The target is primosomal replication protein N from Chitinimonas.

Target sequence: MNARNQVVVTGRLLDVEPLRYTPAGIPALEFRLVHDSSQPEAGVSRQVQCEIACVCLGDKAKTLAVLGTDVEIVVKGFLAARNQRYKHSLVLHISDWKRVQLPST

Starting minibinder: SNIYTMSVEEVEAILEAYRRTGDIRFLELGLVTLAVRLWRARNVEFEADFSGAPDAEFLRAEAEVNQFRALWNEFMRLYREAKARQ

Co-folded model of the target and the binder:
């Protein structure tokens, strides 16, 4: 269809802002996602720690807002510029999310 | 000022009142105020960006969002700490 732009990442909710509504009346939730993992890179194991600026729009934002902080989720979404002026400043737009559950044995 | 127009400085005064008294009701007032103010600030920033406002106008809007967001995060941190002690 078009160029690919999809990110899947696991993280913990941090700095969740109050649920708001855009001028068009769409629910919006701003938050940061704290990510920690170990990734193979160039033959060595690299510890990856980062915080990702996220926004979720629509009904999924409402259900996400109920979770609160310190909840671990897997998100799927796309990267976009935060605004037209700072195109290198990225925000992950959340298309879908799922709560991470402990493995069932 | 009221919760719709309260300045950054006025919200900082609420924080100082909490620090002085330990009265959690100041944190609750601040959080209610910040929910409204951050919401308004983000919409102003969006409109400035969307309309192609002059850079000075956009930067002022962005700065205001950053200020209210920082205060929101600080009030939330303090609120969670206060509730954990109850």
């Amino acid at each position: 269809m078009n160029a690919r732009n999809q990110v899947v990442v696991t993280g913990r909710l941090l700095d969740v802002e109050p649920l708001r509504y855009t001028p068009a009346g769409i629910p919006a939730l701003e938050f940061r996602l704290v990510h920690d993992s170990s990734q193979p890179e160039a033959g060595v194991s690299r510890q990856v720690q980062c915080e990702i600026a996220c926004v979720c729009l629509g009904d999924k934002a409402k259900t996400l807002a109920v979770l609160g902080t310190d909840v671990e989720i897997v998100v799927k979404g796309f990267l976009a510029a935060r605004n037209q002026r700072y195109k290198h400043s990225l925000v992950l737009h959340i298309s879908d999310w799922k709560r991470v559950q402990l493995p069932s044995t | 000022s009221n919760i719709y127009t309260m300045s950054v400085e006025e919200v900082e005064a609420i924080l100082e009142a909490y620090r002085r008294t330990g009265d959690i009701r100041f944190l609750e007032l601040g959080l209610v105020t910040l929910a409204v103010r951050l919401w308004r600030a983000r919409n102003v920033e969006f409109e400035a960006d969307f309309s192609g406002a002059p850079d000075a106008e956009f930067l002022r809007a962005e700065a205001e969002v950053n200020q209210f967001r920082a205060l929101w995060n600080e009030f939330m941190r303090l609120y969670r700490e206060a509730k954990a002690r109850q």

All structures and binding outcomes here are predicted rather than measured.

## Mutant 1

What does F58Y, adding a hydroxyl in binder helix 3, do?

Result: Computed binding goes down relative to the parent, the best design so far. Phe58 rests against target Asn83 and Arg85. Tyr58 hydrogen-bonds to Asn83 and meets Arg85 and Tyr86. Contacts appear elsewhere too, but binder Asp49 loses its hydrogen bond to the target's Gln84 backbone, which may outweigh the gains.

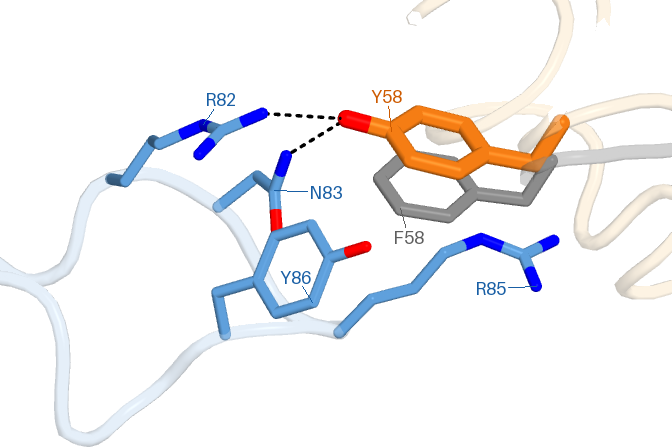
F58Y near target Asn83, Arg85 and Tyr86, with the old side chain gray, the new orange and target residues blue. The close-ups each come from a single predicted structure, whose polar contacts are dashed; the text follows the consensus of the predictions, so the two can differ.

## Mutant 2

What if F58A removes the ring?

Result: Computed binding drops sharply. Ala58 still touches target Arg85 but not Asn83, and binder Asp49 loses its salt bridge to Arg85. The ring may support neighboring contacts with this target loop.

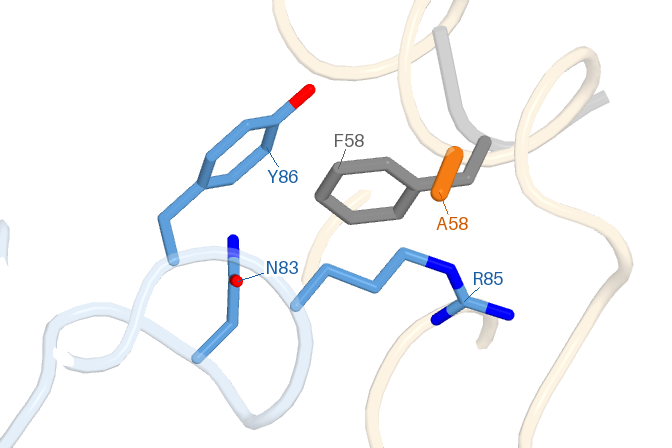
F58A beside target Asn83, Arg85 and Tyr86.

## Mutant 3

How do R42D in helix 2 and N73K in helix 3 fare together?

Result: Computed binding goes far down. Binder Arg42 forms salt bridges with target Glu17 and Glu30, and binder Asn73 touches target Asp15, but the mutant cannot be placed reliably. Asp42 may repel those glutamates, though neither edit is tested alone.

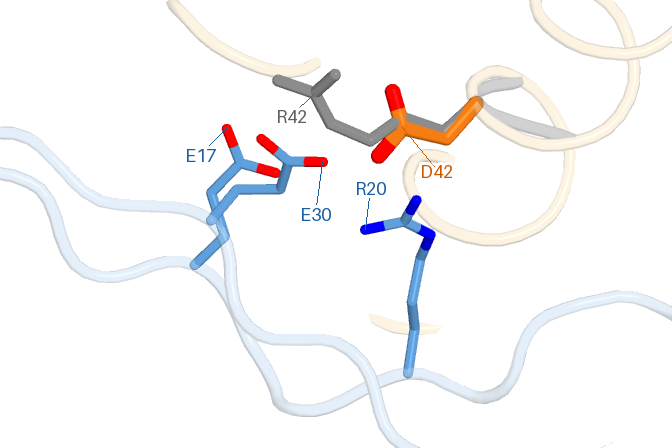
R42D overlaid on the parent's pose, near target Glu17, Arg20 and Glu30.

## Mutant 4

Does F50Q, putting an amide in helix 2, matter?

Result: Computed binding goes up, and this mutant becomes the parent. Both side chains only graze target Gln84, so the contacts do not explain the gain.

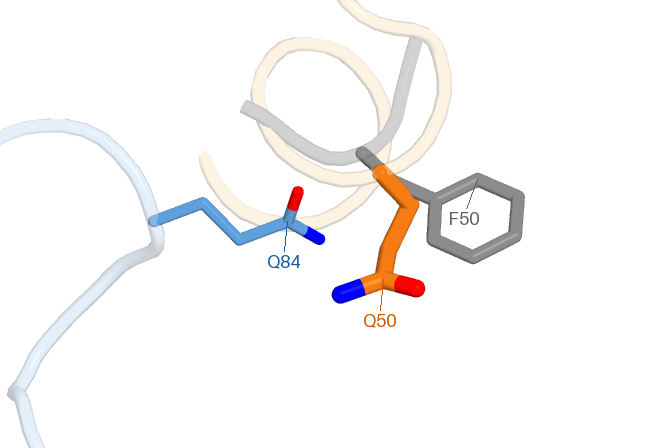
F50Q beside target Gln84.

## Mutant 5

What happens when D49T removes a charge from helix 2?

Result: Computed binding falls. Asp49 pairs with target Arg85, hydrogen-bonds to the Gln84 backbone and lies against Asn83 and Gln84. Thr49 keeps only the Asn83 contact, suggesting that the carboxylate helps hold this loop.

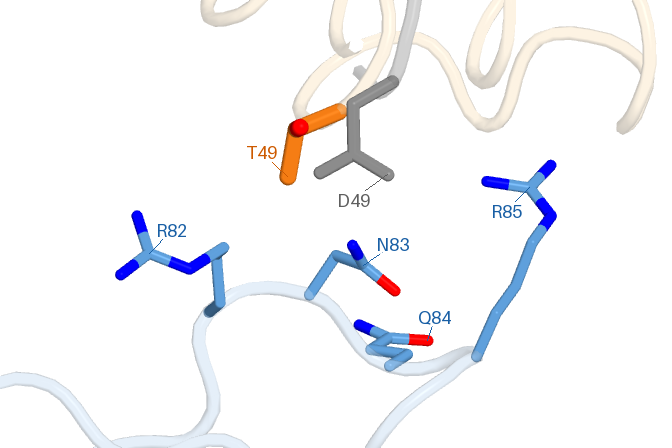
D49T with target Asn83, Gln84 and Arg85.

## Mutant 6

What about two charge reversals, E47K in helix 2 and E62R in helix 3?

Result: The pair lowers computed binding. Position 47 loses its faint contact with target Pro23, while Arg62 leans on target Tyr86, which Glu62 only brushes. Binder Trp72 also loses contact with target Glu17. Neither edit can be singled out.

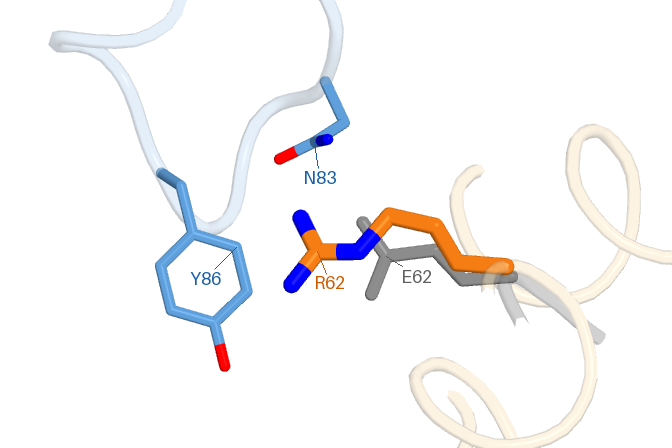
E62R near target Asn83 and Tyr86.

## Mutant 7

How does the binder respond to W39L in helix 2 with N66W in helix 3?

Result: Computed binding goes down. Leu39 keeps Trp39's contact with target Arg20, but its side chain cannot hydrogen-bond to the target's Tyr21 backbone. That may be the cost, although position 66, without a steady target contact before or after, could act indirectly.

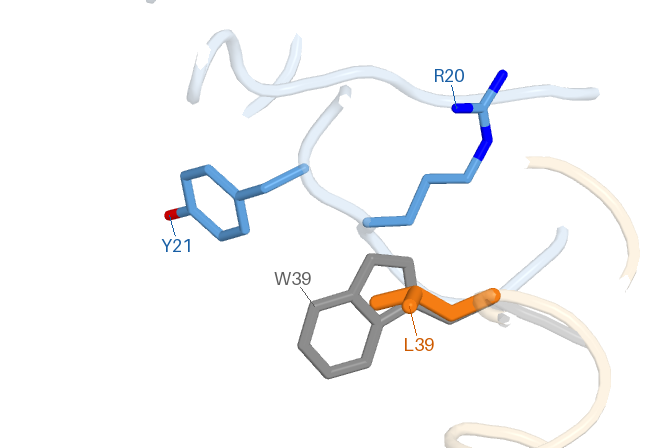
W39L beside target Arg20 and Tyr21.

## Mutant 8

What does A35L, enlarging a helix 2 side chain, change?

Result: Computed binding declines. Ala35 sits against target Pro18, whereas Leu35 hardly meets it, and binder Trp72 loses contact with target Glu17. A small side chain probably allows a closer fit.

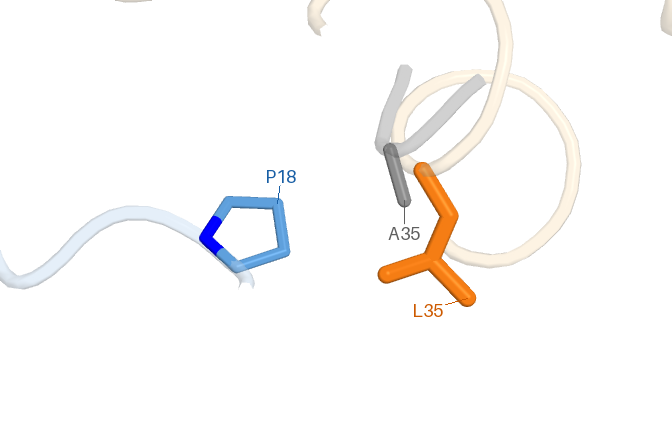
A35L next to target Pro18.

## Mutant 9

What if W39E puts an acid in helix 2?

Result: Computed binding rises, and the edit is carried forward. Like tryptophan, Glu39 contacts target Arg20 and hydrogen-bonds to the Tyr21 backbone. A negative charge near that arginine may help, although no salt bridge appears.

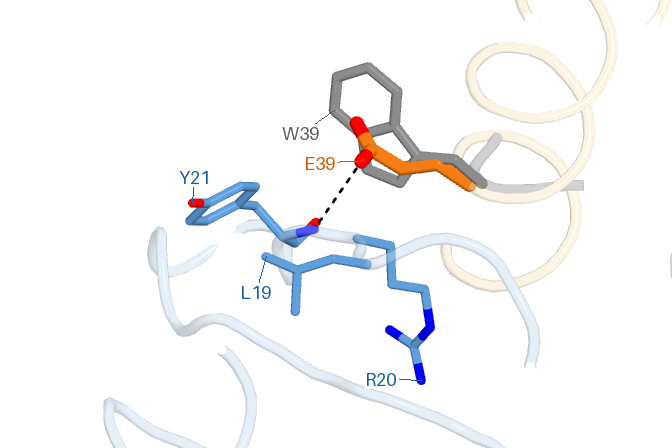
W39E with target Leu19, Arg20 and Tyr21.

## Mutant 10

What follows from pairing L38D and D49W in helix 2?

Result: Computed binding falls steeply, and no dependable complex is predicted. The edits replace Leu38, which touches target Glu17, and Asp49, which pairs with target Arg85. Repulsion from Glu17, a lost salt bridge or tryptophan's bulk could each contribute.

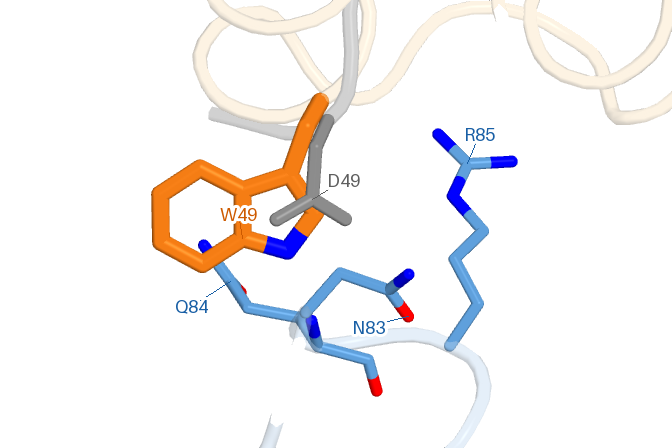
D49W overlaid on the parent's pose, near target Asn83, Gln84 and Arg85.

## Mutant 11

And L38K with Q50I, in the same helix?

Result: Again computed binding goes far down. In the parent, Leu38 lies against target Glu17 and Gln50 skims target Gln84. The mutant's placement is too uncertain to explain the loss, but offering Glu17 an opposite charge is evidently no guarantee of a gain.

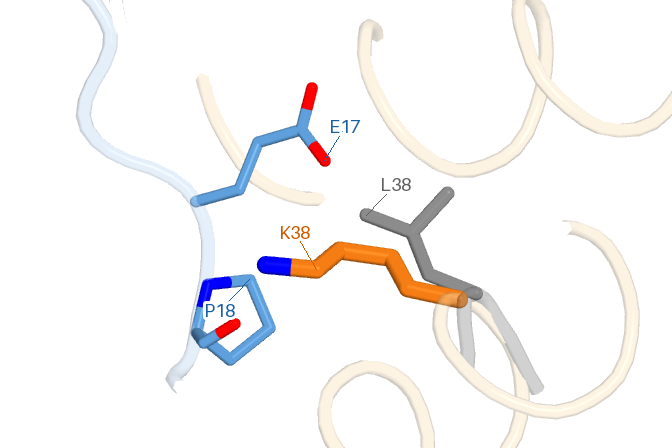
L38K overlaid on the parent's pose, beside target Glu17 and Pro18.

## Mutant 12

Do A13E in helix 1 and T33V in helix 2 make a difference?

Result: Computed binding is about unchanged, and the parent stays. Neither position touches the target consistently, before or after.

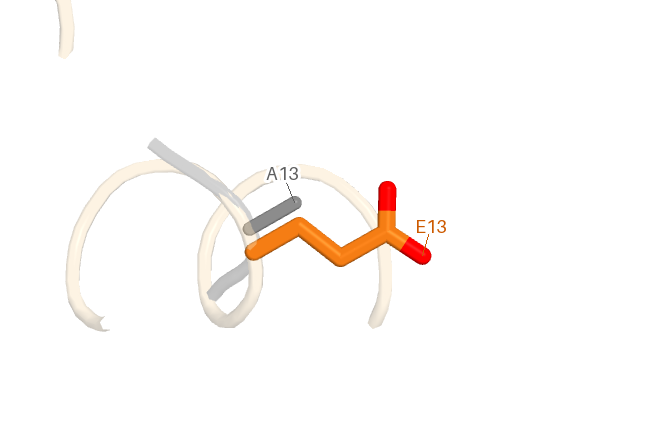
A13E, with no target residue close enough to draw.

## Mutant 13

How do R42Y in helix 2 and N73L in helix 3 perform?

Result: Computed binding goes up, and both edits join the parent. Tyr42 trades Arg42's salt bridges for a hydrogen bond to target Glu17, lies against Glu17, Arg20 and Glu30, and removes a positive charge near Arg20. Leu73 keeps the contact with target Asp15. Binder Arg69 gains a salt bridge to Glu17, though it also nears target Arg82. A better charge arrangement may help, but the credit belongs to the pair.

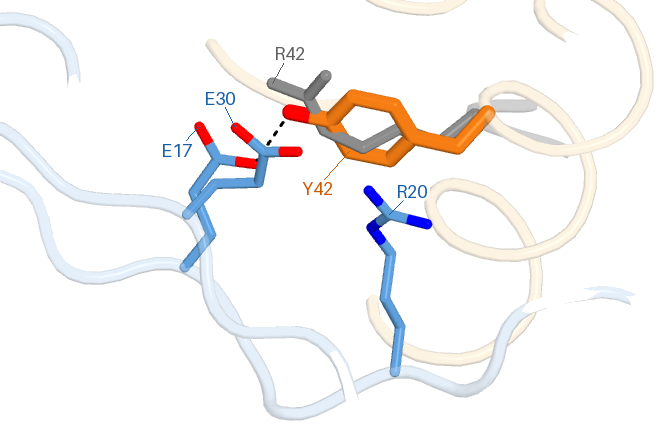
R42Y among target Glu17, Arg20 and Glu30.

## Mutant 14

What do two tyrosines in helix 2, E39Y and A48Y, bring?

Result: Computed binding drops a long way. Tyr39 touches target Arg20 and Tyr21 but lacks Glu39's hydrogen bond to the Tyr21 backbone. Tyr48 retains alanine's backbone bond to target Arg85. The lost bond, lost charge or added bulk could be responsible.

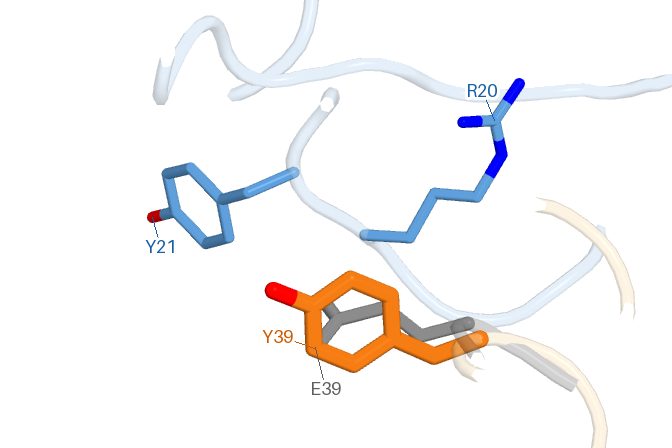
E39Y beside target Arg20 and Tyr21.

## Mutant 15

What happens with G52W in a binder loop and R80H in helix 3?

Result: Computed binding goes down sharply. Gly52 brushes target Arg85, whereas Trp52 rests on Gln84, and position 80 loses a marginal contact with target Thr69. The binder loop may need glycine's flexibility, though the edits are not separated.

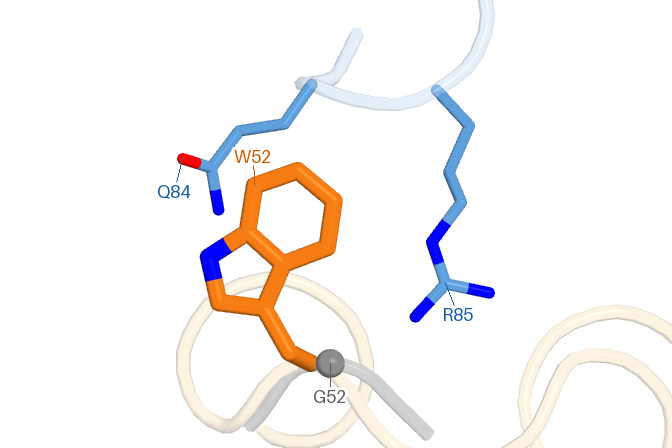
G52W near target Gln84 and Arg85.

## Mutant 16

How does L59H, a polar ring in helix 3, fare?

Result: Computed binding stays about level, so the edit is not kept. His59 nestles against target Tyr86 and hydrogen-bonds to it, where Leu59 scarcely reaches. An extra hydrogen bond need not improve the prediction.

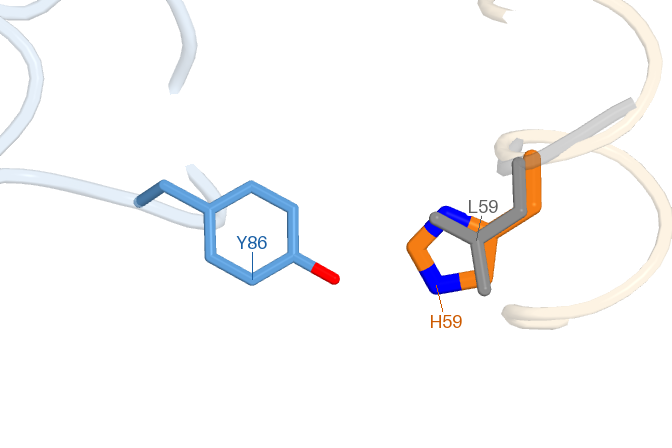
L59H next to target Tyr86.

## Mutant 17

What about L59V and L73F, both in helix 3?

Result: There is little change in computed binding, and the parent stands. Position 59 loses its light touch on target Tyr86, while Phe73 reaches beyond target Asp15 to Val16 and Glu17. The effects may cancel, or both may be small.

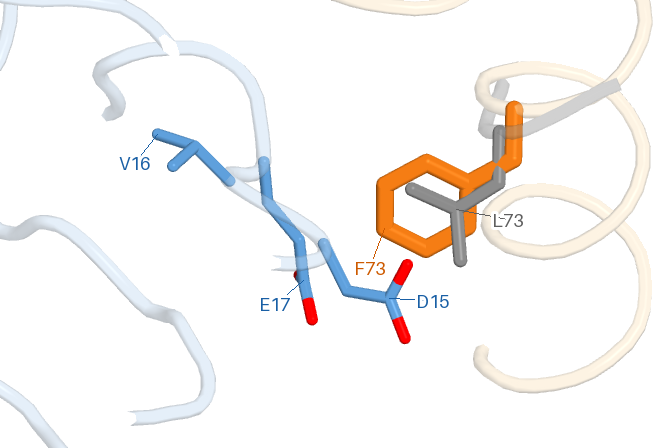
L73F with target Asp15, Val16 and Glu17.

## Mutant 18

What does A53E, adding an acid to the binder loop, do?

Result: Computed binding plunges, leaving no trustworthy model of the complex. Ala53 hydrogen-bonds to target Arg85 through its backbone. Although glutamate could attract arginine, its size or charge may disturb the loop shape behind that bond.

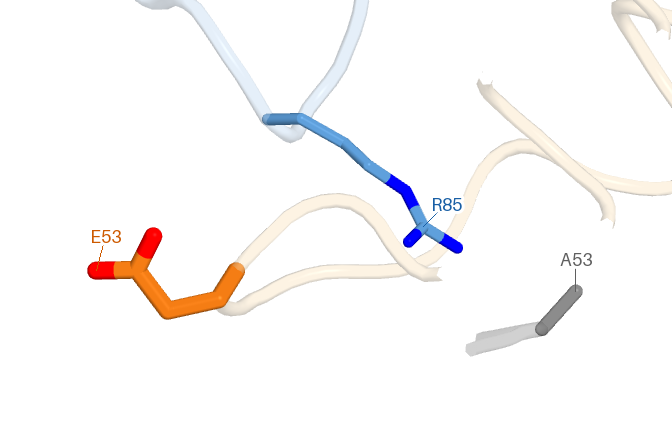
A53E overlaid on the parent's pose, beside target Arg85.

## Mutant 19

How does helix 2 respond to L38P with E39Q?

Result: Computed binding goes far down. Pro38 loses leucine's contacts with target Glu17 and Pro18. Gln39 keeps the bond to the target's Tyr21 backbone but leaves Arg20. Binder Ala35 and Asn43 also lose contacts, consistent with proline distorting the helix, though E39Q may contribute.

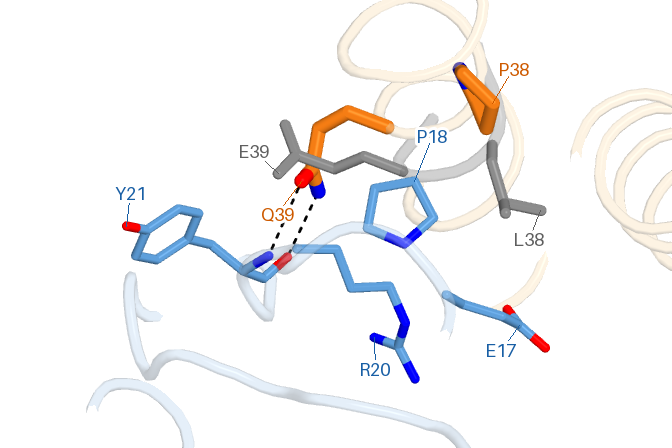
L38P and E39Q near target Glu17, Pro18, Arg20 and Tyr21.

## What the predictions favor

The best design is mutant 13, carrying W39E, R42Y, F50Q and N73L, with computed binding far above the start.

Final sequence: SNIYTMSVEEVEAILEAYRRTGDIRFLELGLVTLAVRLERAYNVEFEADQSGAPDAEFLRAEAEVNQFRALWLEFMRLYREAKARQ

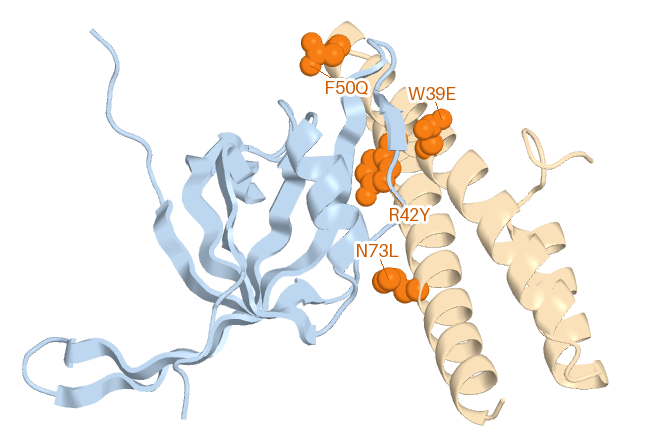
The final complex, with the target pale blue, the binder pale orange and side chains that differ from the start as orange spheres.

Against target residues 15 to 30, the predictions favor a binder with small Ala35, nonpolar Leu38 and a hydrogen-bonding side chain at 39, with glutamate the best tried. Tyr42 and Leu73 are favored as a pair. Binder Arg69 and Trp72 both engage target Glu17, though neither is varied.

At the target loop spanning Asn83 to Tyr86, they favor acidic Asp49 and the plain aromatic ring of Phe58 on the binder. Target Arg85 is also held by binder Asp55 and the backbones of Ala48 and Ala53. At nearby binder position 50, polar glutamine is preferred to phenylalanine.

The predictions argue against leucine at binder position 35, threonine at 49, glutamate at 53, and tyrosine or alanine at 58. Less certainly, because these come from paired edits, they discourage charge or proline at 38, leucine or tyrosine at 39, aspartate at 42 and tryptophan at 52.